Engineer: A phenylalanine sits on a strand of our target, a plant NTF2-related export protein, in a site shared with helices and glycine-rich loops. The target sequence is: MAETNKGRSEEEVARAFVNHYYHLFDNDRSSLSTLYNPTSLLTFEGQKIYGVEDIFNKLKQLPFDQCRHLISTVDSQPSSMAGGCGGILVFVSGSIQLHGEDHPLRFSQTFHLVPLPQGSFFIQNEMFRLNYG

The starting nanobody, numbered sequentially along its chain, is: EVQLVESGGGLVQAGGSLRLSCAASGRTSSINNMGWFRQAPGKERTFVARIFFVGDYIYYADSVKGRFTISRDNAKNTVYLQMNSLKPEDTAIYYCAAVLLENFVGGLDYWGQGTQVTVSS

Backbone model:
């Protein structure tokens, strides 16, 4: 009973975050900056991008106009360590449907969500990769 | 909707202890974290403590670290604030607050009505 509730709790936060993130990405990309902090790090196809301003600029410039993310898998687990900072690791896989394209792009994406004292989570670490196949 | 009801406030002498409770009802499965804030007369409301329901991550204001302990009873959707070594400057109305899972911009989604804590010297 208690184990089921804890597992569902992390999964619920992860799914709520994934729904929110991709809704913003697909419909209001400029608002994504609110999910990052100055300490955030994005690795996009191997390129490391530091800090909320540079991350936002990278995401805004992506050629994913009028895209729709179709999520296939959402996995999550705690990132807690004895006595250390914790959070939620989130793994996402799915496809990106671009307007006017017949073939969707396959992708994998990870997030490390870290709780803030004011009651929200932010993206401390993120990795994104297109999956060519 | 979520409703929050605080209890446990009262009058206590300096050096004493009180335990506040905040019971949540309604759509409680949507709550991500709960916390305590306080407001002294003529002052702004300030943060005291917060506990996330995922991972039990806990934060305290510097002024209460080591004296106050926040905890929760997951089965009852109730959060507690154990206040020890109370000082006159702890006198305030204590408010319980909750943040929903869908709140990623910050701020607080629900507040209780508050419970008075008065610490006499």
């Amino acid at each position: 009973m208690a184990e089921t509730n804890k597992g569902r709790s992390e999964e619920e936060v992860a799914r709520a975050f994934v729904n929110h993130y991709y809704h913003l990405f697909d419909n209001d990309r400029s608002s994504l900056s609110t999910l990052y902090n100055p300490t955030s790090l994005l690795t996009f196809e191997g390129q490391k991008i530091y800090g909320v301003e540079d991350i936002f600029n990278k995401l805004k410039q992506l050629p994913f106009d009028q895209c729709r993310h179709l999520i296939s898998t959402v996995d999550s687990q705690p990132s807690s360590m004895a006595g250390g900072c914790g959070g939620i690791l989130v793994f996402v896989s799915g496809s990106i449907q671009l307007h006017g394209e017949d073939h969707p792009l396959r992708f994998s994406q990870t997030f490390h969500l870290v709780p803030l004292p004011q009651g929200s989570f932010f993206i401390q670490n993120e990795m994104f990769r297109l999956n060519y196949g | 909707e979520v409703q929050l009801v605080e209890s446990g406030g009262g009058l206590v002498q300096a050096g004493g202890s009180l335990r506040l409770s905040c019971a949540a009802s309604g759509r409680t499965s949507s709550i991500n974290n709960m916390g305590w804030f306080r407001q002294a007369p003529g002052k702004e409301r300030t943060f005291v403590a917060r506990i996330f329901f995922v991972g039990d991550y806990i934060y305290y204001a510097d002024s209460v670290k080591g004296r106050f302990t926040i905890s929760r009873d997951n089965a009852k959707n109730t959060v507690y604030l154990q206040m020890n070594s109370l000082k006159p400057e702890d006198t305030a109305i204590y408010y319980c607050a909750a943040v929903l899972l869908e709140n990623f911009v910050g701020g607080l989604d629900y507040w209780g009505q508050g419970t008075q804590v008065t610490v006499s010297s």

How do they meet?

Analyst: That phenylalanine is target Phe121. The binder's CDR2 covers the target stretch from Pro115 to Phe121, while CDR3 rests against helical residues from Val13 to His20. Every structure and binding effect here is computed, not measured. Each variant is compared with the reference, the best design so far.

Engineer: Is Asn32Arg + Gly106Asn likely to gain or lose affinity?

Analyst: Likely to lose a great deal. Binder Asn32 in CDR1 only grazes target Val13, Gly119 and Phe121, and Gly106 in CDR3 grazes target Ser120. The variant has no reliable pose, so its contacts cannot tell us which replacement is responsible.

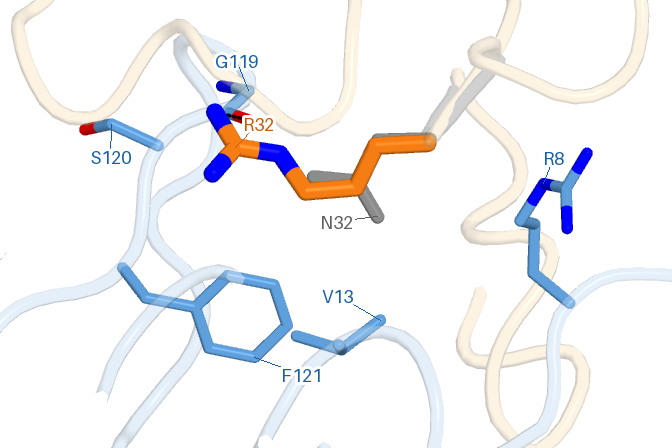
Binder Asn32Arg near target Val13, Gly119 and Phe121, with the old side chain gray, the new one orange and target residues blue. In every panel, a dashed line is a polar contact in that particular model; some don't hold up in repeat predictions, and the text doesn't count them.

Engineer: What happens to binding with Tyr59Arg?

Analyst: It is predicted to get much weaker, with no dependable pose. Binder Tyr59 in CDR2 lies against target Leu116 and Pro117 and hydrogen-bonds to the Pro115 backbone. A flexible, charged arginine is probably a poor substitute for a ring on this nonpolar patch.

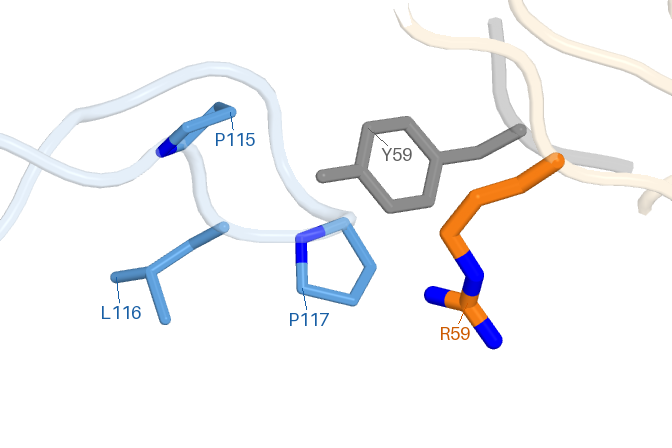
Binder Tyr59Arg beside target Pro115, Leu116 and Pro117.

Engineer: Is Ser29Arg + Phe104Tyr neutral for binding?

Analyst: No, it is predicted to be very detrimental. Binder Ser29 has no lasting contact, while Phe104 in CDR3 presses against target Ala16, Phe17 and His20. An added hydroxyl might fit badly there, but without a credible pose I cannot separate that from the arginine's effect.

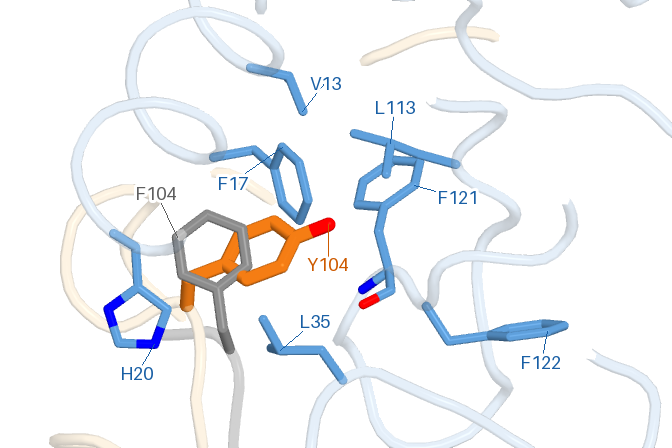
Binder Phe104Tyr among target Val13, Phe17, His20 and Phe121.

Engineer: Does Tyr57Arg + Tyr59Phe tighten or loosen the complex?

Analyst: It tightens the modelled complex and becomes the reference. Binder Tyr57 touches target Gly86 and Pro115 and hydrogen-bonds to the Gly87 backbone; arginine instead lies along Cys85 and Pro115. Binder Phe59 gives up the tyrosine's hydrogen bond but covers target Pro115, Leu116 and Pro117. I infer that the ring matters more than the hydroxyl, though neither replacement can take sole credit.

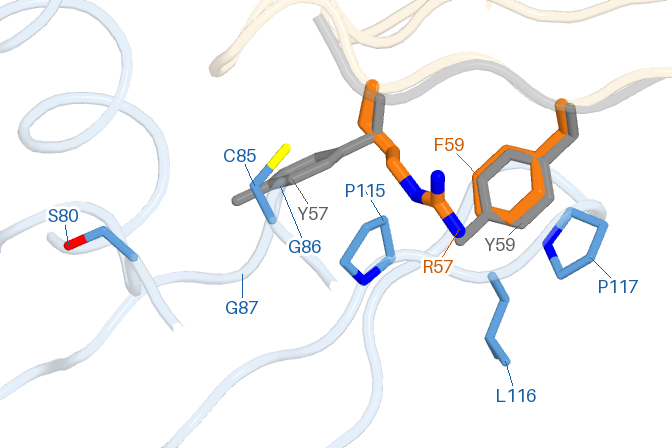
Binder Tyr57Arg + Tyr59Phe beside target Cys85, Gly86 and Pro115 to Pro117.

Engineer: Does Asn32Lys + Gly106Ala make the binder less effective?

Analyst: No, it is predicted to be about equally effective, so the reference stays. Binder Lys32 reaches target Val13 and forms a salt bridge with Glu12, while Ala106 has no stable contact. The pose shifts, and binder Arg50 loses its hydrogen bond to the target Gln118 backbone. The gains and losses may simply cancel.

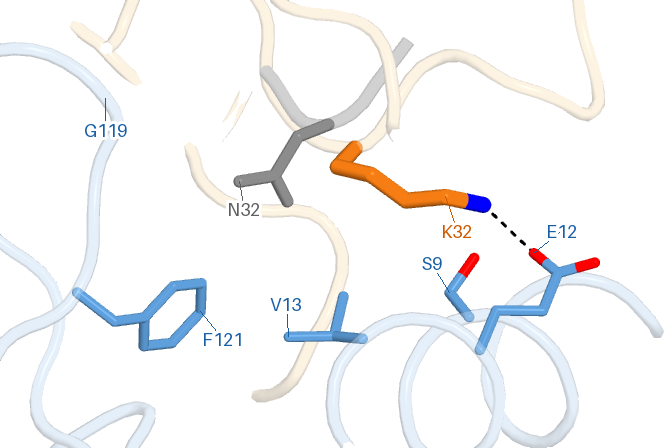
Binder Asn32Lys near target Glu12 and Val13.

Engineer: Would Phe52Tyr + Gly106Asn hurt the binder's grip?

Analyst: No, predicted binding holds steady, and the reference is unchanged. Binder Tyr52 in CDR2 keeps most of the phenylalanine's packing and adds hydrogen bonds to the target backbone at Leu116, Gly119 and Ser120. Asn106 makes no lasting contact, and binder Arg50 again loses its bond to target Gln118. Since Asn106 is tolerated here, Arg32 becomes the likelier culprit in the first variant.

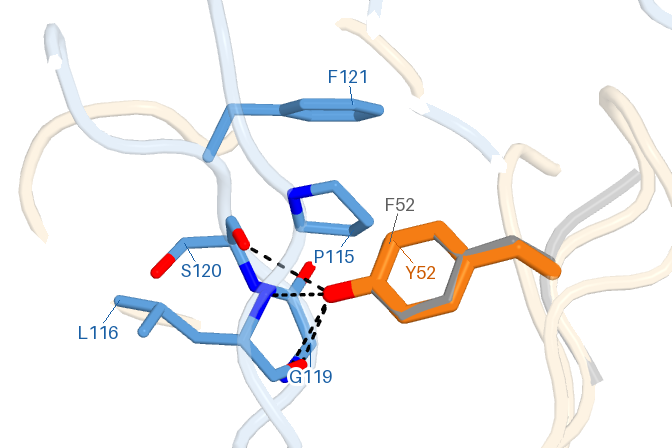
Binder Phe52Tyr with target Leu116, Gly119, Ser120 and Phe121.

Engineer: Assess whether Asn33Ser + Phe104Gln gains or loses affinity.

Analyst: It is expected to lose affinity. Binder Asn33 in CDR1 hydrogen-bonds to the target Gly119 backbone, which the shorter serine merely brushes. In a shifted pose, binder Gln104 leaves target Ala16, Phe17 and His20, bonding to the Val13 backbone and pairing main chains with Phe121. The lost Asn33 bond or a polar group among nonpolar neighbours could each be the cost.

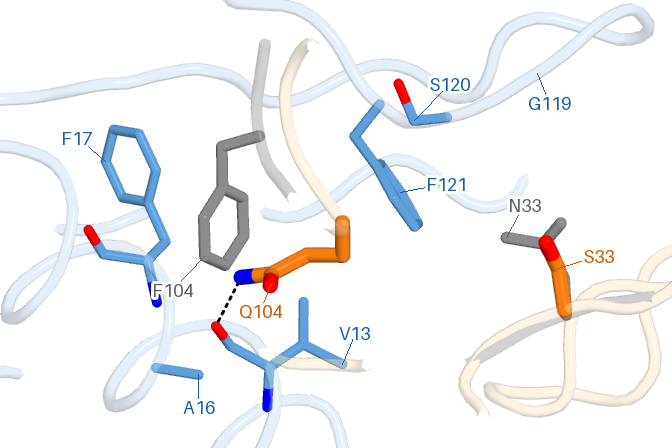
Binder Asn33Ser + Phe104Gln near target Val13, Gly119 and Phe121, with the old binder laid onto the new pose.

Engineer: What if we go with Arg50Tyr + Phe53Ser?

Analyst: Predicted binding gets much weaker, and no convincing pose remains. Binder Arg50 in CDR2 hydrogen-bonds to the backbone of target Pro117 and Gln118, which a rigid tyrosine may be unable to copy. Binder Phe53 has no steady contact, but the pair does not let me assign blame.

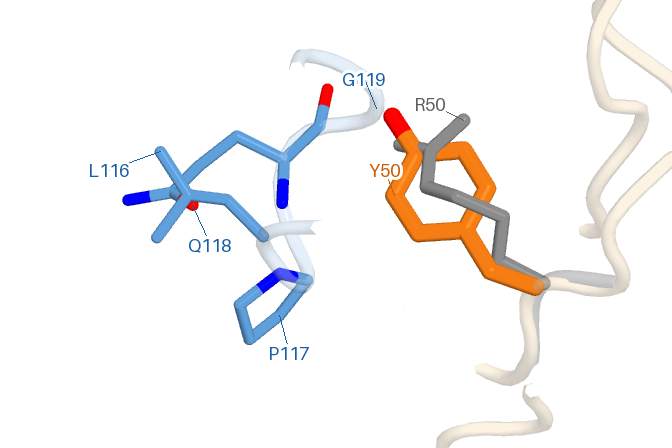
Binder Arg50Tyr near target Pro117, Gln118 and Gly119, with the variant laid onto the earlier design's pose.

Engineer: Is Phe53Ser alone a neutral change?

Analyst: No, it is severely detrimental in the prediction, again leaving no reliable pose. Contacts do not explain this; perhaps the ring supports the shape of CDR2. Because this replacement is so damaging alone, the previous variant says little about Arg50Tyr.

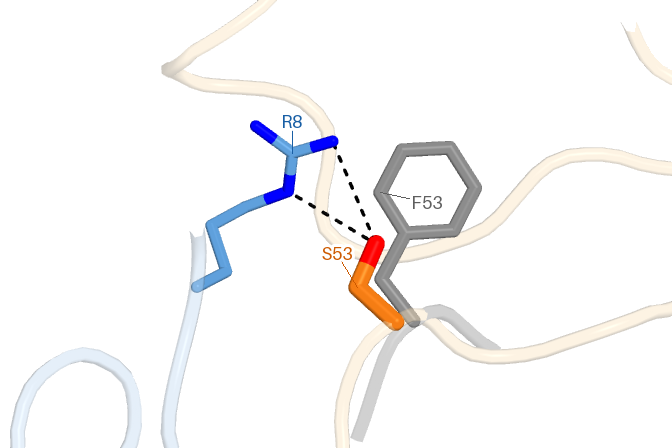
Binder Phe53Ser near target Arg8.

Engineer: Does Phe104Val tighten the complex or loosen it?

Analyst: It tightens the computed complex and is carried forward. The ring's contacts with target Ala16, Phe17 and His20 give way to valine packing against Phe121, with a hydrogen bond between their backbones. The pose shifts, letting binder Ser29 and Asn32 bond to the backbone of target Lys6 and Gly7, respectively. Gln104 also makes the Phe121 bond, so that bond is no guarantee. A compact, nonpolar side chain probably suits this arrangement.

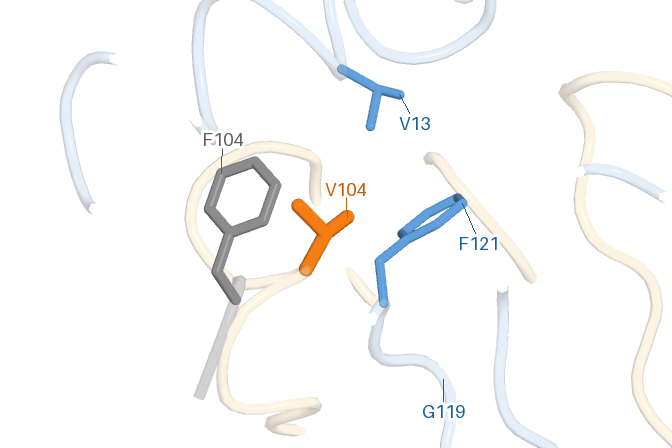
Binder Phe104Val near target Val13, Gly119 and Phe121, with the old binder laid onto the new pose.

Engineer: Does Leu101Val + Gly106Thr render the binder less effective?

Analyst: No, it is predicted to be more effective, making it the new reference. In CDR3, Leu101 touches target Lys6, Gly7, Glu12, Val13 and Ala16, whereas valine keeps only Glu12 and Val13. Binder Thr106 just skims target Ser120, as glycine does, and binder Val105 gains target Phe17. The two beta-branched residues may settle the loop, but their contributions cannot be separated.

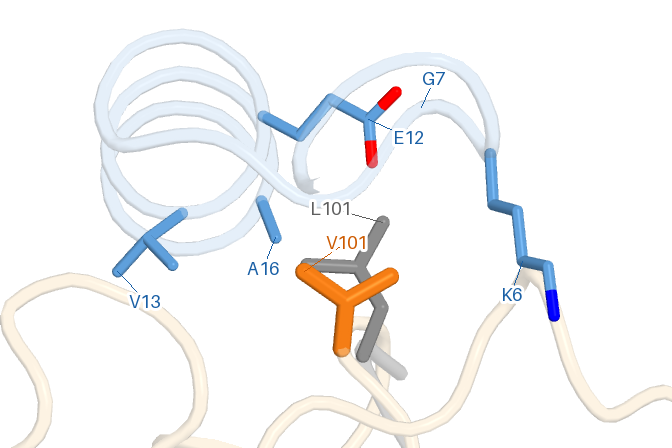
Binder Leu101Val with target Lys6, Gly7, Glu12, Val13 and Ala16.

Engineer: Would Phe53Leu + Phe59Thr hurt the grip?

Analyst: Yes, predicted binding weakens sharply, with no trustworthy pose. In the reference, binder Phe53 now rests against target Arg8, and Phe59 covers target Pro115 to Pro117. Both positions have already fared badly without a ring, so either loss could be responsible.

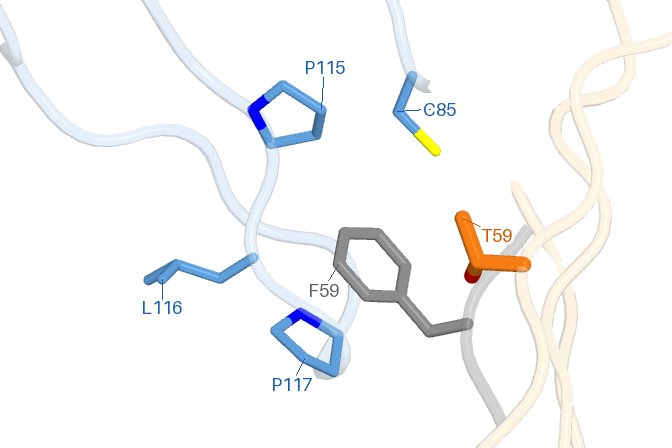
Binder Phe59Thr near target Cys85, Pro115, Leu116 and Pro117.

Engineer: Is Asn32Thr + Arg57Lys likely to gain affinity or lose it?

Analyst: Likely neither, so the reference stands. Binder Thr32 makes firmer contact with target Val13. Binder Lys57 keeps target Cys85 and Pro115, trading Gly84 for Gly86. Either long, basic side chain seems able to lie along that loop.

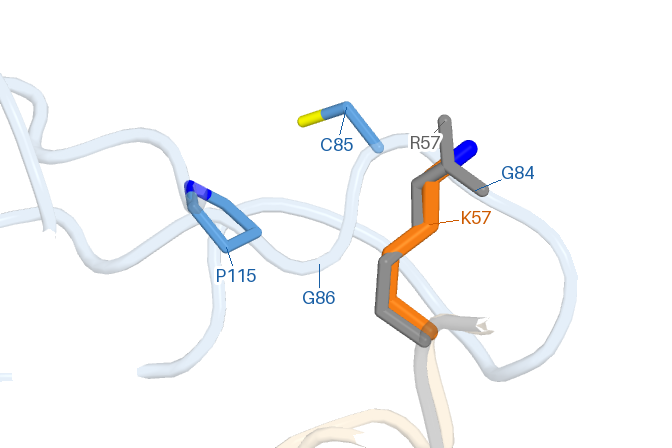
Binder Arg57Lys beside target Gly84, Cys85, Gly86 and Pro115.

Engineer: What does Asp56Ser do to binding?

Analyst: Predicted binding is roughly unchanged, and the reference keeps Asp56. This CDR2 residue hardly reaches target Gly84, and serine has no persistent contact, so the charge appears to matter little.

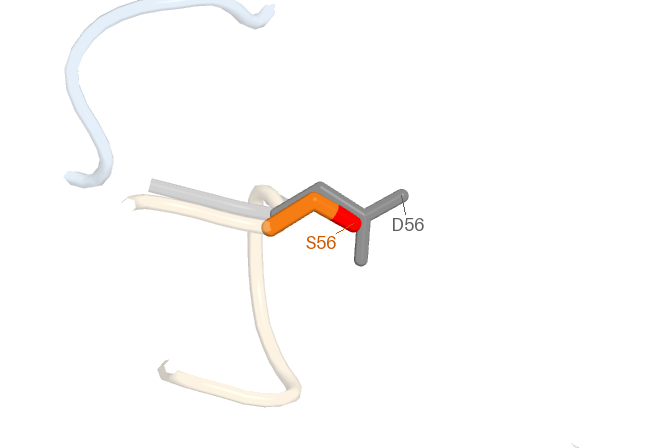
Binder Asp56Ser, with no target residue close enough to be drawn.

Engineer: Is Phe59Met + Gly107Arg neutral?

Analyst: No, it is predicted to be strongly detrimental. Binder Met59 retains the contacts with target Pro115, Leu116 and Pro117. Arg107 in CDR3 brushes target Thr34, Leu116 and Ser120, where glycine skims Gln118 to Ser120, and binder Phe52 loses target Leu116. These modest changes do not explain so large a drop. The missing ring or the loss of glycine's small size and flexibility might.

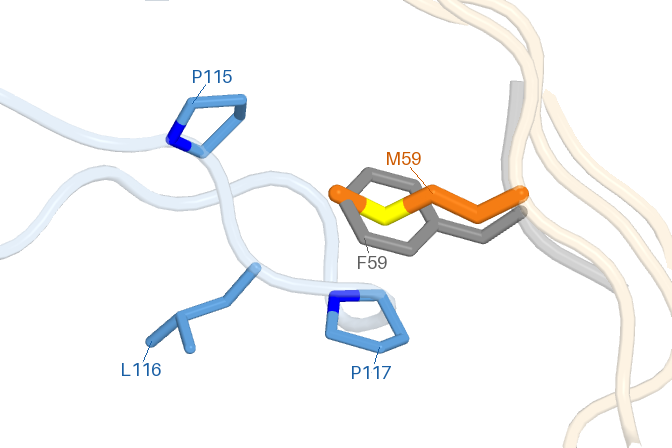
Binder Phe59Met against target Pro115, Leu116 and Pro117.

Engineer: Does Arg50Lys + Phe52Tyr tighten or loosen the complex?

Analyst: It loosens the modelled complex, so neither is kept. Binder Lys50 touches target Pro117 and Gly119 but lacks arginine's hydrogen bond to the Pro117 backbone. Tyr52 again adds its backbone bonds. Since it was tolerated in an earlier reference, I suspect the lysine.

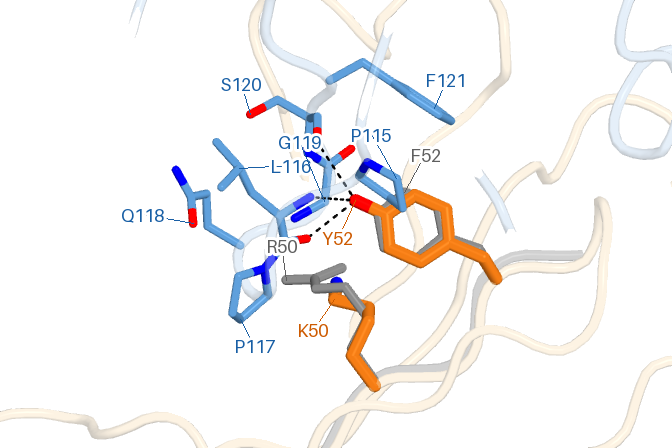
Binder Arg50Lys + Phe52Tyr along target Pro115 to Phe121.

Engineer: Which design is best overall?

Analyst: The one carrying Tyr57Arg + Tyr59Phe + Leu101Val + Phe104Val + Gly106Thr. It is predicted to bind far better than the start, with a confidently modelled interface. Its sequence is: EVQLVESGGGLVQAGGSLRLSCAASGRTSSINNMGWFRQAPGKERTFVARIFFVGDRIFYADSVKGRFTISRDNAKNTVYLQMNSLKPEDTAIYYCAAVLVENVVTGLDYWGQGTQVTVSS

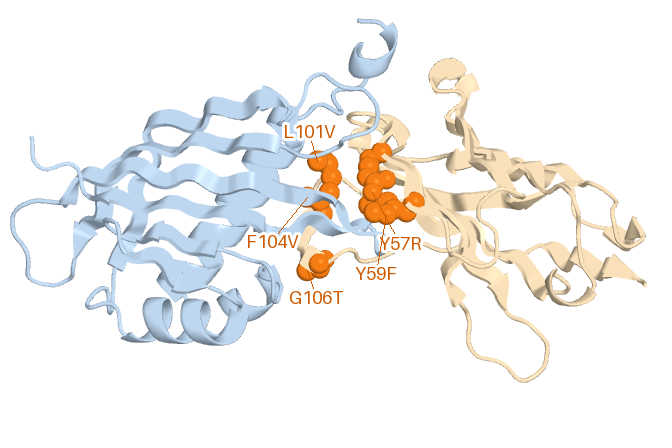
The final complex, with the target pale blue, the binder pale orange and the side chains that differ from the start as orange spheres.

Engineer: What does this target want from a binder?

Analyst: The predictions favor aromatic rings at binder positions 52 and 59, over the nonpolar stretch from target Pro115 to Phe121. Binder Arg50 and Asn33 supply hydrogen bonds to its exposed backbone, and arginine or lysine at 57 lies along the target's Cys85 loop. Phe53 is worth keeping even when it seems to touch little.

In CDR3, they favor compact nonpolar side chains: Val104 against target Phe121, with Val101 and Val105 on the helix. Binder position 56 accepts serine, and 32 and 106 tolerate several residues. Avoid Arg59 and Ser53, each damaging alone in the predictions. Be wary of other nonaromatic residues at those positions, of replacing Arg50 or Asn33, of tyrosine or glutamine at 104, and of arginine at 29, 32 or 107, though that evidence comes only from paired replacements.